The starting design was a 76-residue minibinder that rested its first and third helices against TsaE, a tRNA threonylcarbamoyladenosine biosynthesis protein.

Target sequence: MSKYEITTNSSEETQRLSEKLGGLVGAQDVIILEGDLGAGKTTFTKGLAKGLGVKRVVNSPTFNIIKEYKGRLPLYHMDVYRLAESEEDLGFDEYFYGEGITVVEWAHLIEAFLPNEKLQISLFHAGDDTRKIVLEPIGDRYIRLCEELLQDESTSN

Starting design: MSKEERRRRMRAQAREMHGRMKALGFKNADRVLARLLALADAQNPKAFLKLYTRTYKPVEDRERAERIAAGLPSSQ

In silico complex, binder last:
Amino acid sequence: MSKYEITTNSSEETQRLSEKLGGLVGAQDVIILEGDLGAGKTTFTKGLAKGLGVKRVVNSPTFNIIKEYKGRLPLYHMDVYRLAESEEDLGFDEYFYGEGITVVEWAHLIEAFLPNEKLQISLFHAGDDTRKIVLEPIGDRYIRLCEELLQDESTSN
Amino acid sequence: MSKEERRRRMRAQAREMHGRMKALGFKNADRVLARLLALADAQNPKAFLKLYTRTYKPVEDRERAERIAAGLPSSQ
């Protein structure tokens, strides 16, 4: 329904945007992060983690579907790409309705298990270091979150 | 989420995959749908996700290849 488009012209701009978002998210927020390889998903996630005050280096989970980082709130980083190879118990509701905020990569694989309300963020190449970032809030909470993210900032691009 | 709502969503997810498979000419599309629906109806999300994920990768690969062959962006 509602969609917001933002253009960034460097990884630093992308990281500043996601860092601002990290300062605005709250418990039980769920962010779906989509994009091709090299579109900036790692940069976005690192900025988000920085905005949450996460001190550890943020990396994709290697052997677990879910990795937890400590910041202002817990950050649950879900990468479900290797789900078919995992023997882990798949209690997704523990994270979505838990104490922290969840970022989900490859969310299409678990569409049936996602909350109804969420923020979908898609990153697309738009030439050189330019990226198009599409925000699709689903639910009133996420519409307001997008509005706060995109309202006047003294350094807005 | 209730078990019934999850079942309904799993069935919807299965039907969407089925449509993609039919559009691409996968001969096993009907068989995969039937299996996914049975797993959803049995409230077996683990088996459902394993089959879905194994199906997803070849379907996505062929969709990407077709977009490339048509001169369209390869992005999802």
């Amino acid at each position: 329904m509602s969609k917001y488009e933002i253009t960034t012209n460097s990884s630093e701009e992308t990281q500043r945007l996601s860092e601002k978002l990290g300062g605005l998210v709250g418990a039980q927020d769920v962010i779906i992060l989509e994009g091709d390889l090299g579109a900036g998903k790692t940069t976005f996630t690192k900025g988000l983690a920085k905005g949450l005050g996460v001190k550890r280096v943020v990396n994709s989970p290697t052997f677990n579907i879910i990795k937890e980082y400590k910041g202002r709130l817990p950050l649950y980083h879900m990468d479900v790409y290797r789900l078919a190879e995992s023997e882990e118990d798949l209690g997704f509701d523990e994270y979505f309705y838990g104490e922290g905020i969840t970022v989900v990569e490859w969310a299409h694989l678990i569409e049936a298990f996602l909350p109804n309300e969420k923020l979908q963020i898609s990153l697309f190449h738009a030439g050189d270091d330019t990226r198009k970032i599409v925000l699709e809030p689903i639910g009133d909470r996420y519409i307001r979150l997008c509005e706060e993210l995109l309202q006047d900032e003294s350094t807005s691009n | 989420m209730s078990k019934e709502e999850r079942r309904r969503r799993m069935r919807a997810q299965a039907r969407e995959m089925h449509g993609r498979m039919k559009a691409l000419g996968f001969k096993n599309a009907d068989r995969v749908l039937a299996r996914l629906l049975a797993l959803a109806d049995a409230q077996n999300p683990k088996a459902f996700l394993k089959l879905y994920t194994r199906t997803y990768k070849p379907v996505e690969d062929r969709e990407r290849a077709e977009r490339i062959a048509a001169g369209l962006p390869s992005s999802q």

Binder helix 1 lay against target F113, formed a salt bridge from its R6 to target D93, and hydrogen-bonded to the target's backbone. Helix 3 covered a largely nonpolar surface that included target L83, A84, W106, L109 and I110. All structures and outcomes described here were computed, not measured. Each variant added one substitution to the best design so far.

K46S shortened a helix 3 lysine that grazed target E87. It left predicted affinity about as it was and was not kept. The serine only brushed target D89, so neither side chain appeared to contribute much.

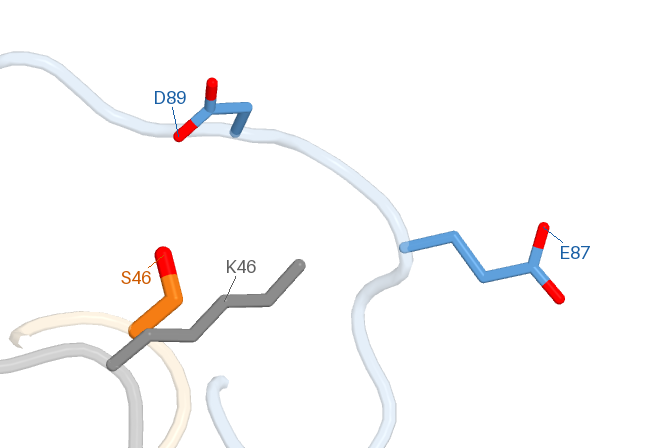
K46S near target E87 and D89, with the old side chain in gray, the new one in orange and target residues in blue. These views use one predicted model apiece and draw its polar contacts as dashes; the description keeps to bonds found in a majority of the models.

Q13F replaced a helix 1 glutamine that lay against target E111 and hydrogen-bonded to the backbone of target H108, L109 and A112. This substitution worsened predicted binding. The variant could not be placed reliably, perhaps because a phenyl ring cannot supply the hydrogen bonds of an amide.

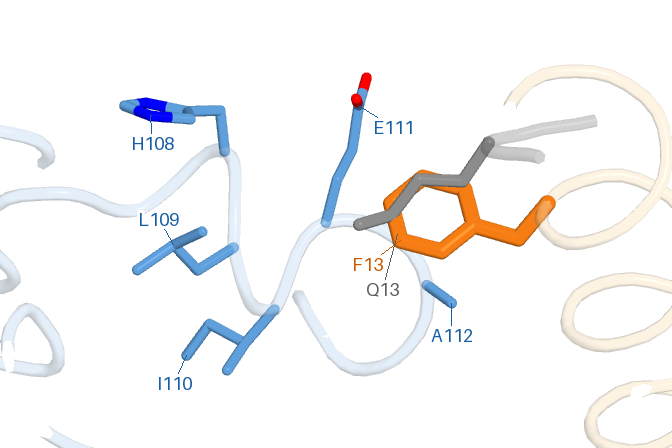
Q13F beside the target segment from H108 to A112.

P45Y exchanged a helix 3 proline, which rested on target F113, for tyrosine. Introduced into the starting design, it produced no net change in modelled binding and was set aside. The tyrosine also met F113, while binder M1 lost its packing there. The larger ring apparently offered no overall advantage.

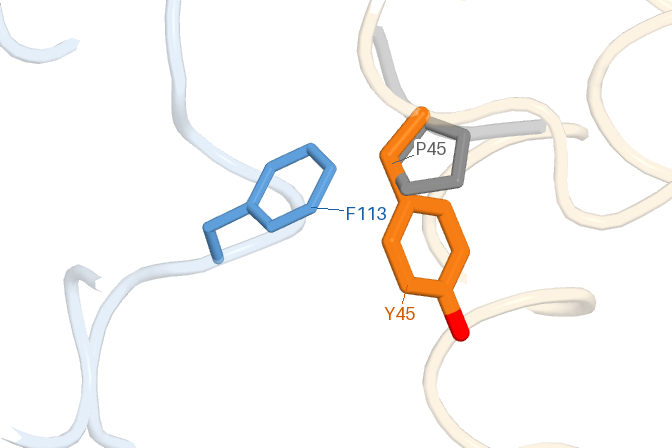
P45Y next to target F113.

M1D put aspartate at the binder's N-terminus, where methionine had leaned on target F113. Predicted binding was greatly diminished, and no dependable pose emerged. A negative charge may have been unwelcome beside a nonpolar ring on an already acidic surface.

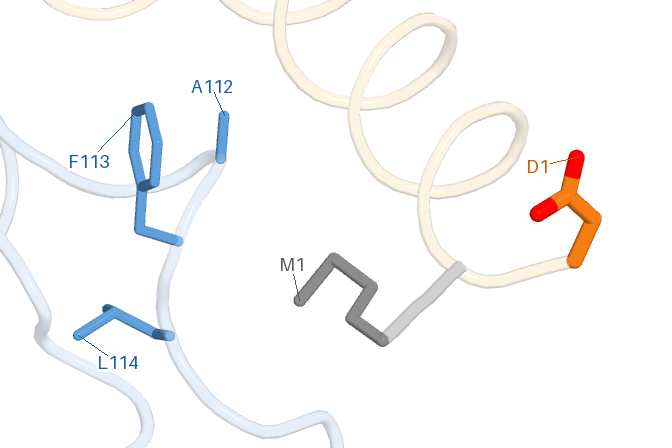
M1D laid onto the earlier design's pose, with target A112, F113 and L114.

Y52I replaced the helix 3 tyrosine that covered target L109. The variant was a weaker predicted binder than the best design so far, and its position on the target was uncertain. Isoleucine is hydrophobic, but its short, branched side chain probably could not reproduce the broad face of the ring.

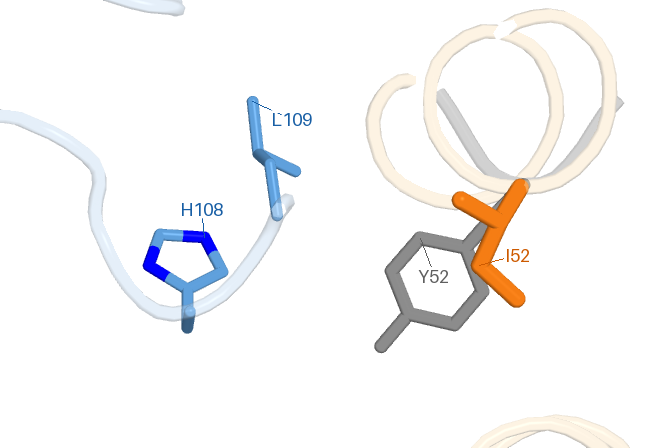
Y52I with target H108 and L109.

T53E placed glutamate in helix 3, where threonine had nestled against target A84 and L109. Of the two designs, the starting one was expected to bind far better. The variant's contacts could not be established, but a longer, charged side chain would plausibly fit poorly in a snug, nonpolar site.

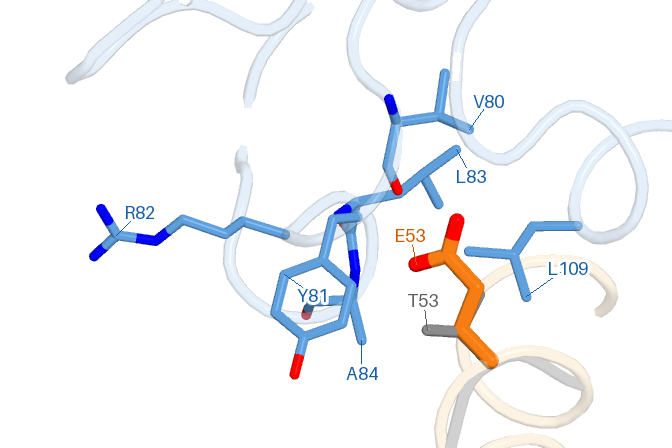
T53E laid onto the earlier design's pose, among target V80 to A84 and L109.

Y52R exchanged the binder's tyrosine over target L109 for arginine. It sharply weakened predicted affinity and gave no trustworthy pose. As with isoleucine, losing the ring was a likely cause, and a charge beside leucine may have added to the cost.

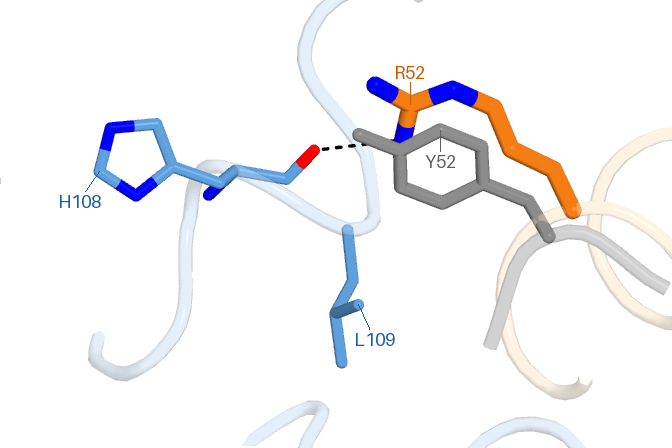
Y52R with target H108 and L109.

M10Y replaced a helix 1 methionine that pressed on target F113. This substitution made modelled binding much worse, leaving the arrangement of the complex in doubt. Flexible methionine can mould itself to an aromatic ring, whereas the rigid, bulkier tyrosine may not have found room.

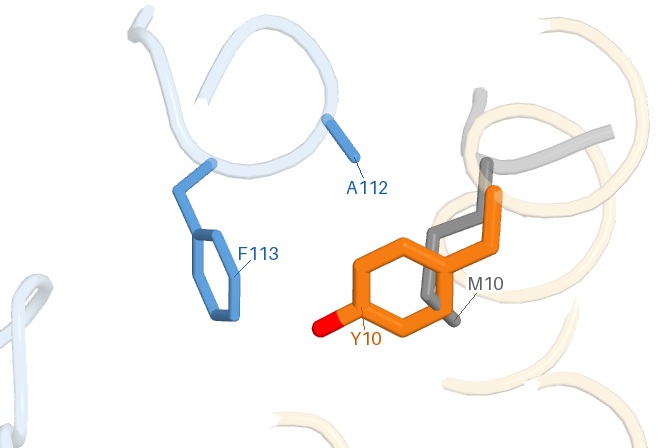
M10Y beside target A112 and F113.

L49M altered the helix 3 leucine seated among target L83, I110 and F113. In the starting design, it produced a loss in predicted binding. No reliable structure showed why, but since both side chains are nonpolar, the pocket seemed to prefer the branched shape of leucine.

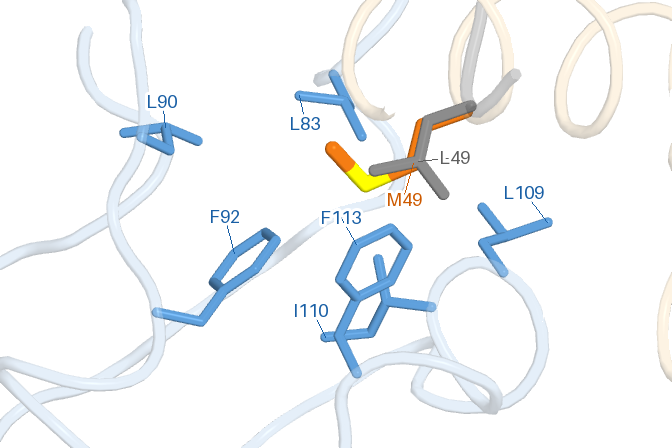
L49M among target L83, L90, F92, L109, I110 and F113.

K57H replaced a helix 3 lysine that had only skimmed target Y81. Predicted binding was enhanced, and this variant became the best design so far. The histidine lay against Y81 and hydrogen-bonded to its backbone. Its compact ring probably helped by providing a packing surface and a polar group together.

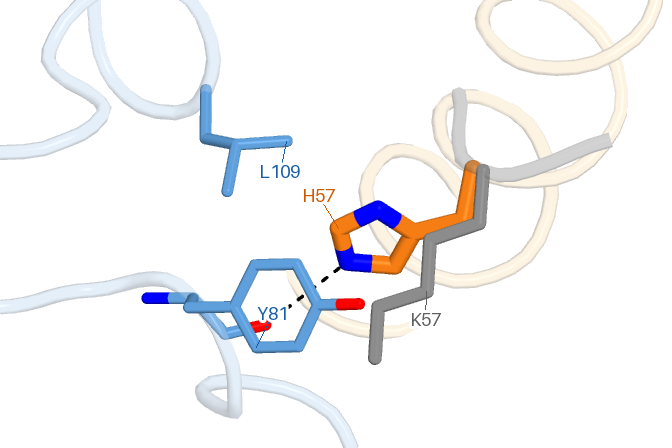
K57H with target Y81 and L109.

M1W was made in the K57H design, where the binder's first methionine made only glancing contact with target D93, A112, F113 and L114. The variant was a weaker predicted binder than its parent. The new residue hydrogen-bonded to the backbone of target L114 and touched target N116. Elsewhere, binder S75 gained a hydrogen bond to target D36, while binder Y56 lost its packing against target H108. That loss may have outweighed the gains, though the contacts did not clearly explain the result.

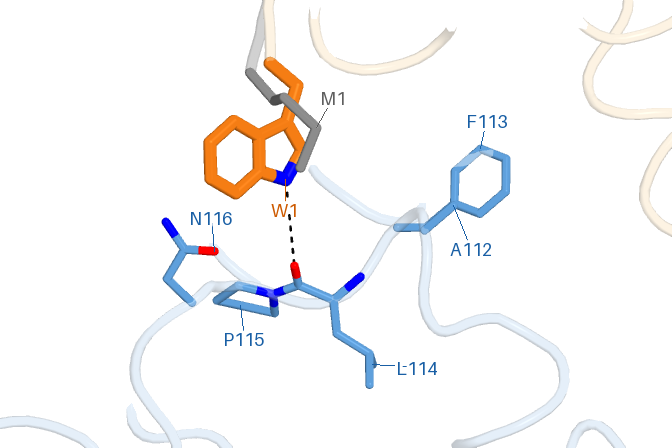
M1W beside the target segment from A112 to N116.

Y52M put methionine in place of the binder's tyrosine on target L109. Between this variant and the K57H design, the prediction favored the latter. The methionine scarcely reached L109. Together with the isoleucine and arginine variants, this suggested that the site needed the tyrosine's flat ring, for which neither length nor hydrophobicity was a substitute.

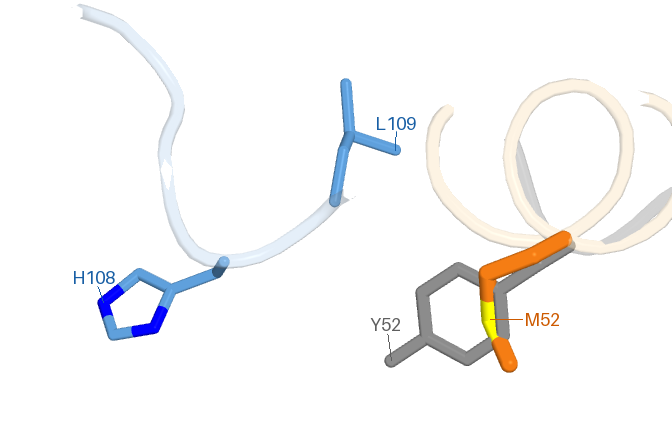
Y52M with target H108 and L109.

R9Q shortened a helix 1 arginine that lay along target A112 and hydrogen-bonded to target N116 and the backbone of target L114. It greatly weakened predicted affinity, and the variant had no well-defined placement. Glutamine can also donate hydrogen bonds, but it probably lacked the reach, and it removed a positive charge facing an acidic target.

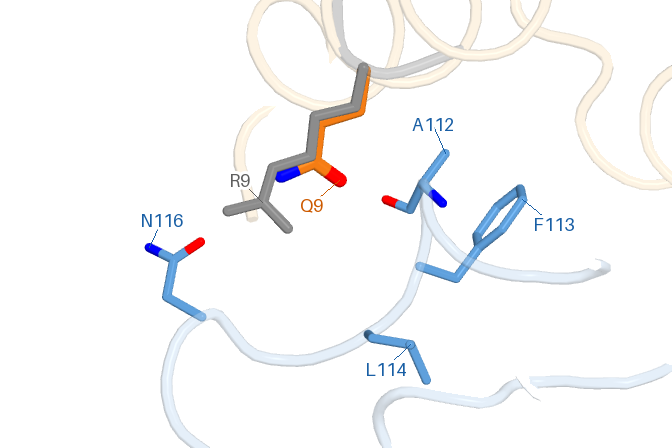
R9Q laid onto the earlier design's pose, with target A112, F113, L114 and N116.

E16S replaced a helix 1 glutamate that sat close to target E111. This substitution improved modelled binding and was carried forward with K57H. The serine made no lasting contact with the target, although binder T53 now also touched target L83. The likely benefit was relief of repulsion between neighboring negative charges, which requires no new contact from the substituted residue.

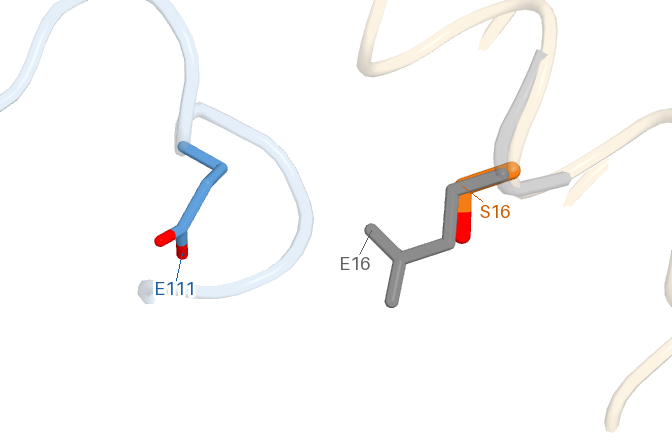
E16S near target E111.

T53L enlarged the binder's threonine, by now set against target L83, A84 and L109. Introduced into the best design so far, it produced a large loss in predicted binding. No credible pose was obtained. Because nonpolar leucine and charged glutamate both fared so badly, limited space was a better explanation than charge alone.

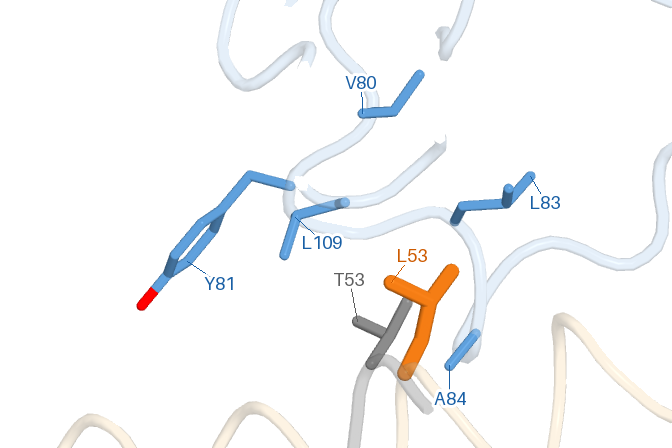
T53L among target V80, Y81, L83, A84 and L109.

E60H changed a helix 3 glutamate that had no persistent contact with the target. Predicted binding was enhanced, and the substitution was kept. The histidine settled against target W106. Farther along the binder, R64 formed a salt bridge with target D36, and S75 met target F124 and made a backbone-to-backbone hydrogen bond with target G35. Pairing a ring with the tryptophan, while removing a negative charge, may have drawn this end of the binder onto the target.

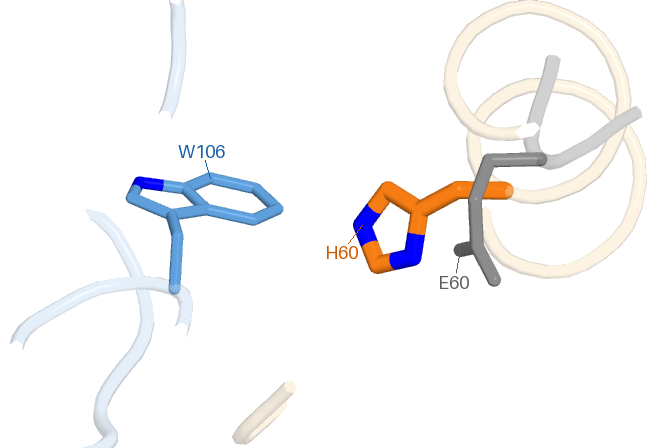
E60H next to target W106.

The best design overall carried K57H, E16S and E60H. It was predicted to bind far better than the starting design, and its interface was modelled with confidence.

Final design: MSKEERRRRMRAQARSMHGRMKALGFKNADRVLARLLALADAQNPKAFLKLYTRTYHPVHDRERAERIAAGLPSSQ

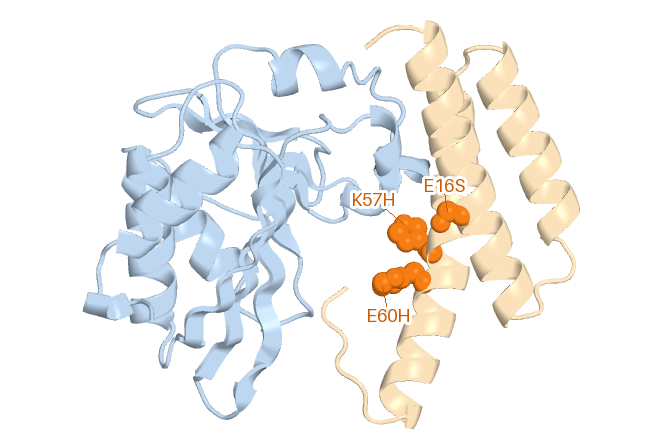
The final complex, with the target in pale blue, the binder in pale orange and the side chains introduced by E16S, K57H and E60H as orange spheres.

Against TsaE, the predictions favored a close nonpolar fit around target L109 and F113. On the binder, this meant flexible methionine at position 10, branched leucine at 49, aromatic tyrosine at 52 and small threonine at 53. Beside this core, they favored arginine at 9 and glutamine at 13, both able to hydrogen-bond to the target's backbone. Binder R6, K50 and R64 formed salt bridges and Y56 added packing, although no variant tested these residues.

At the edges, the predictions favored histidines at binder positions 57 and 60, facing target Y81 and W106, and a small neutral residue at 16. Positions 45 and 46 tolerated the substitutions tried, whereas position 1 did better with methionine than with aspartate or tryptophan. The changes to avoid, by these predictions, were negative charge near the target's acidic residues, added bulk at positions 10 and 53, loss of the hydrogen-bonding side chains at 9 and 13, and core substitutions that kept hydrophobicity but altered shape.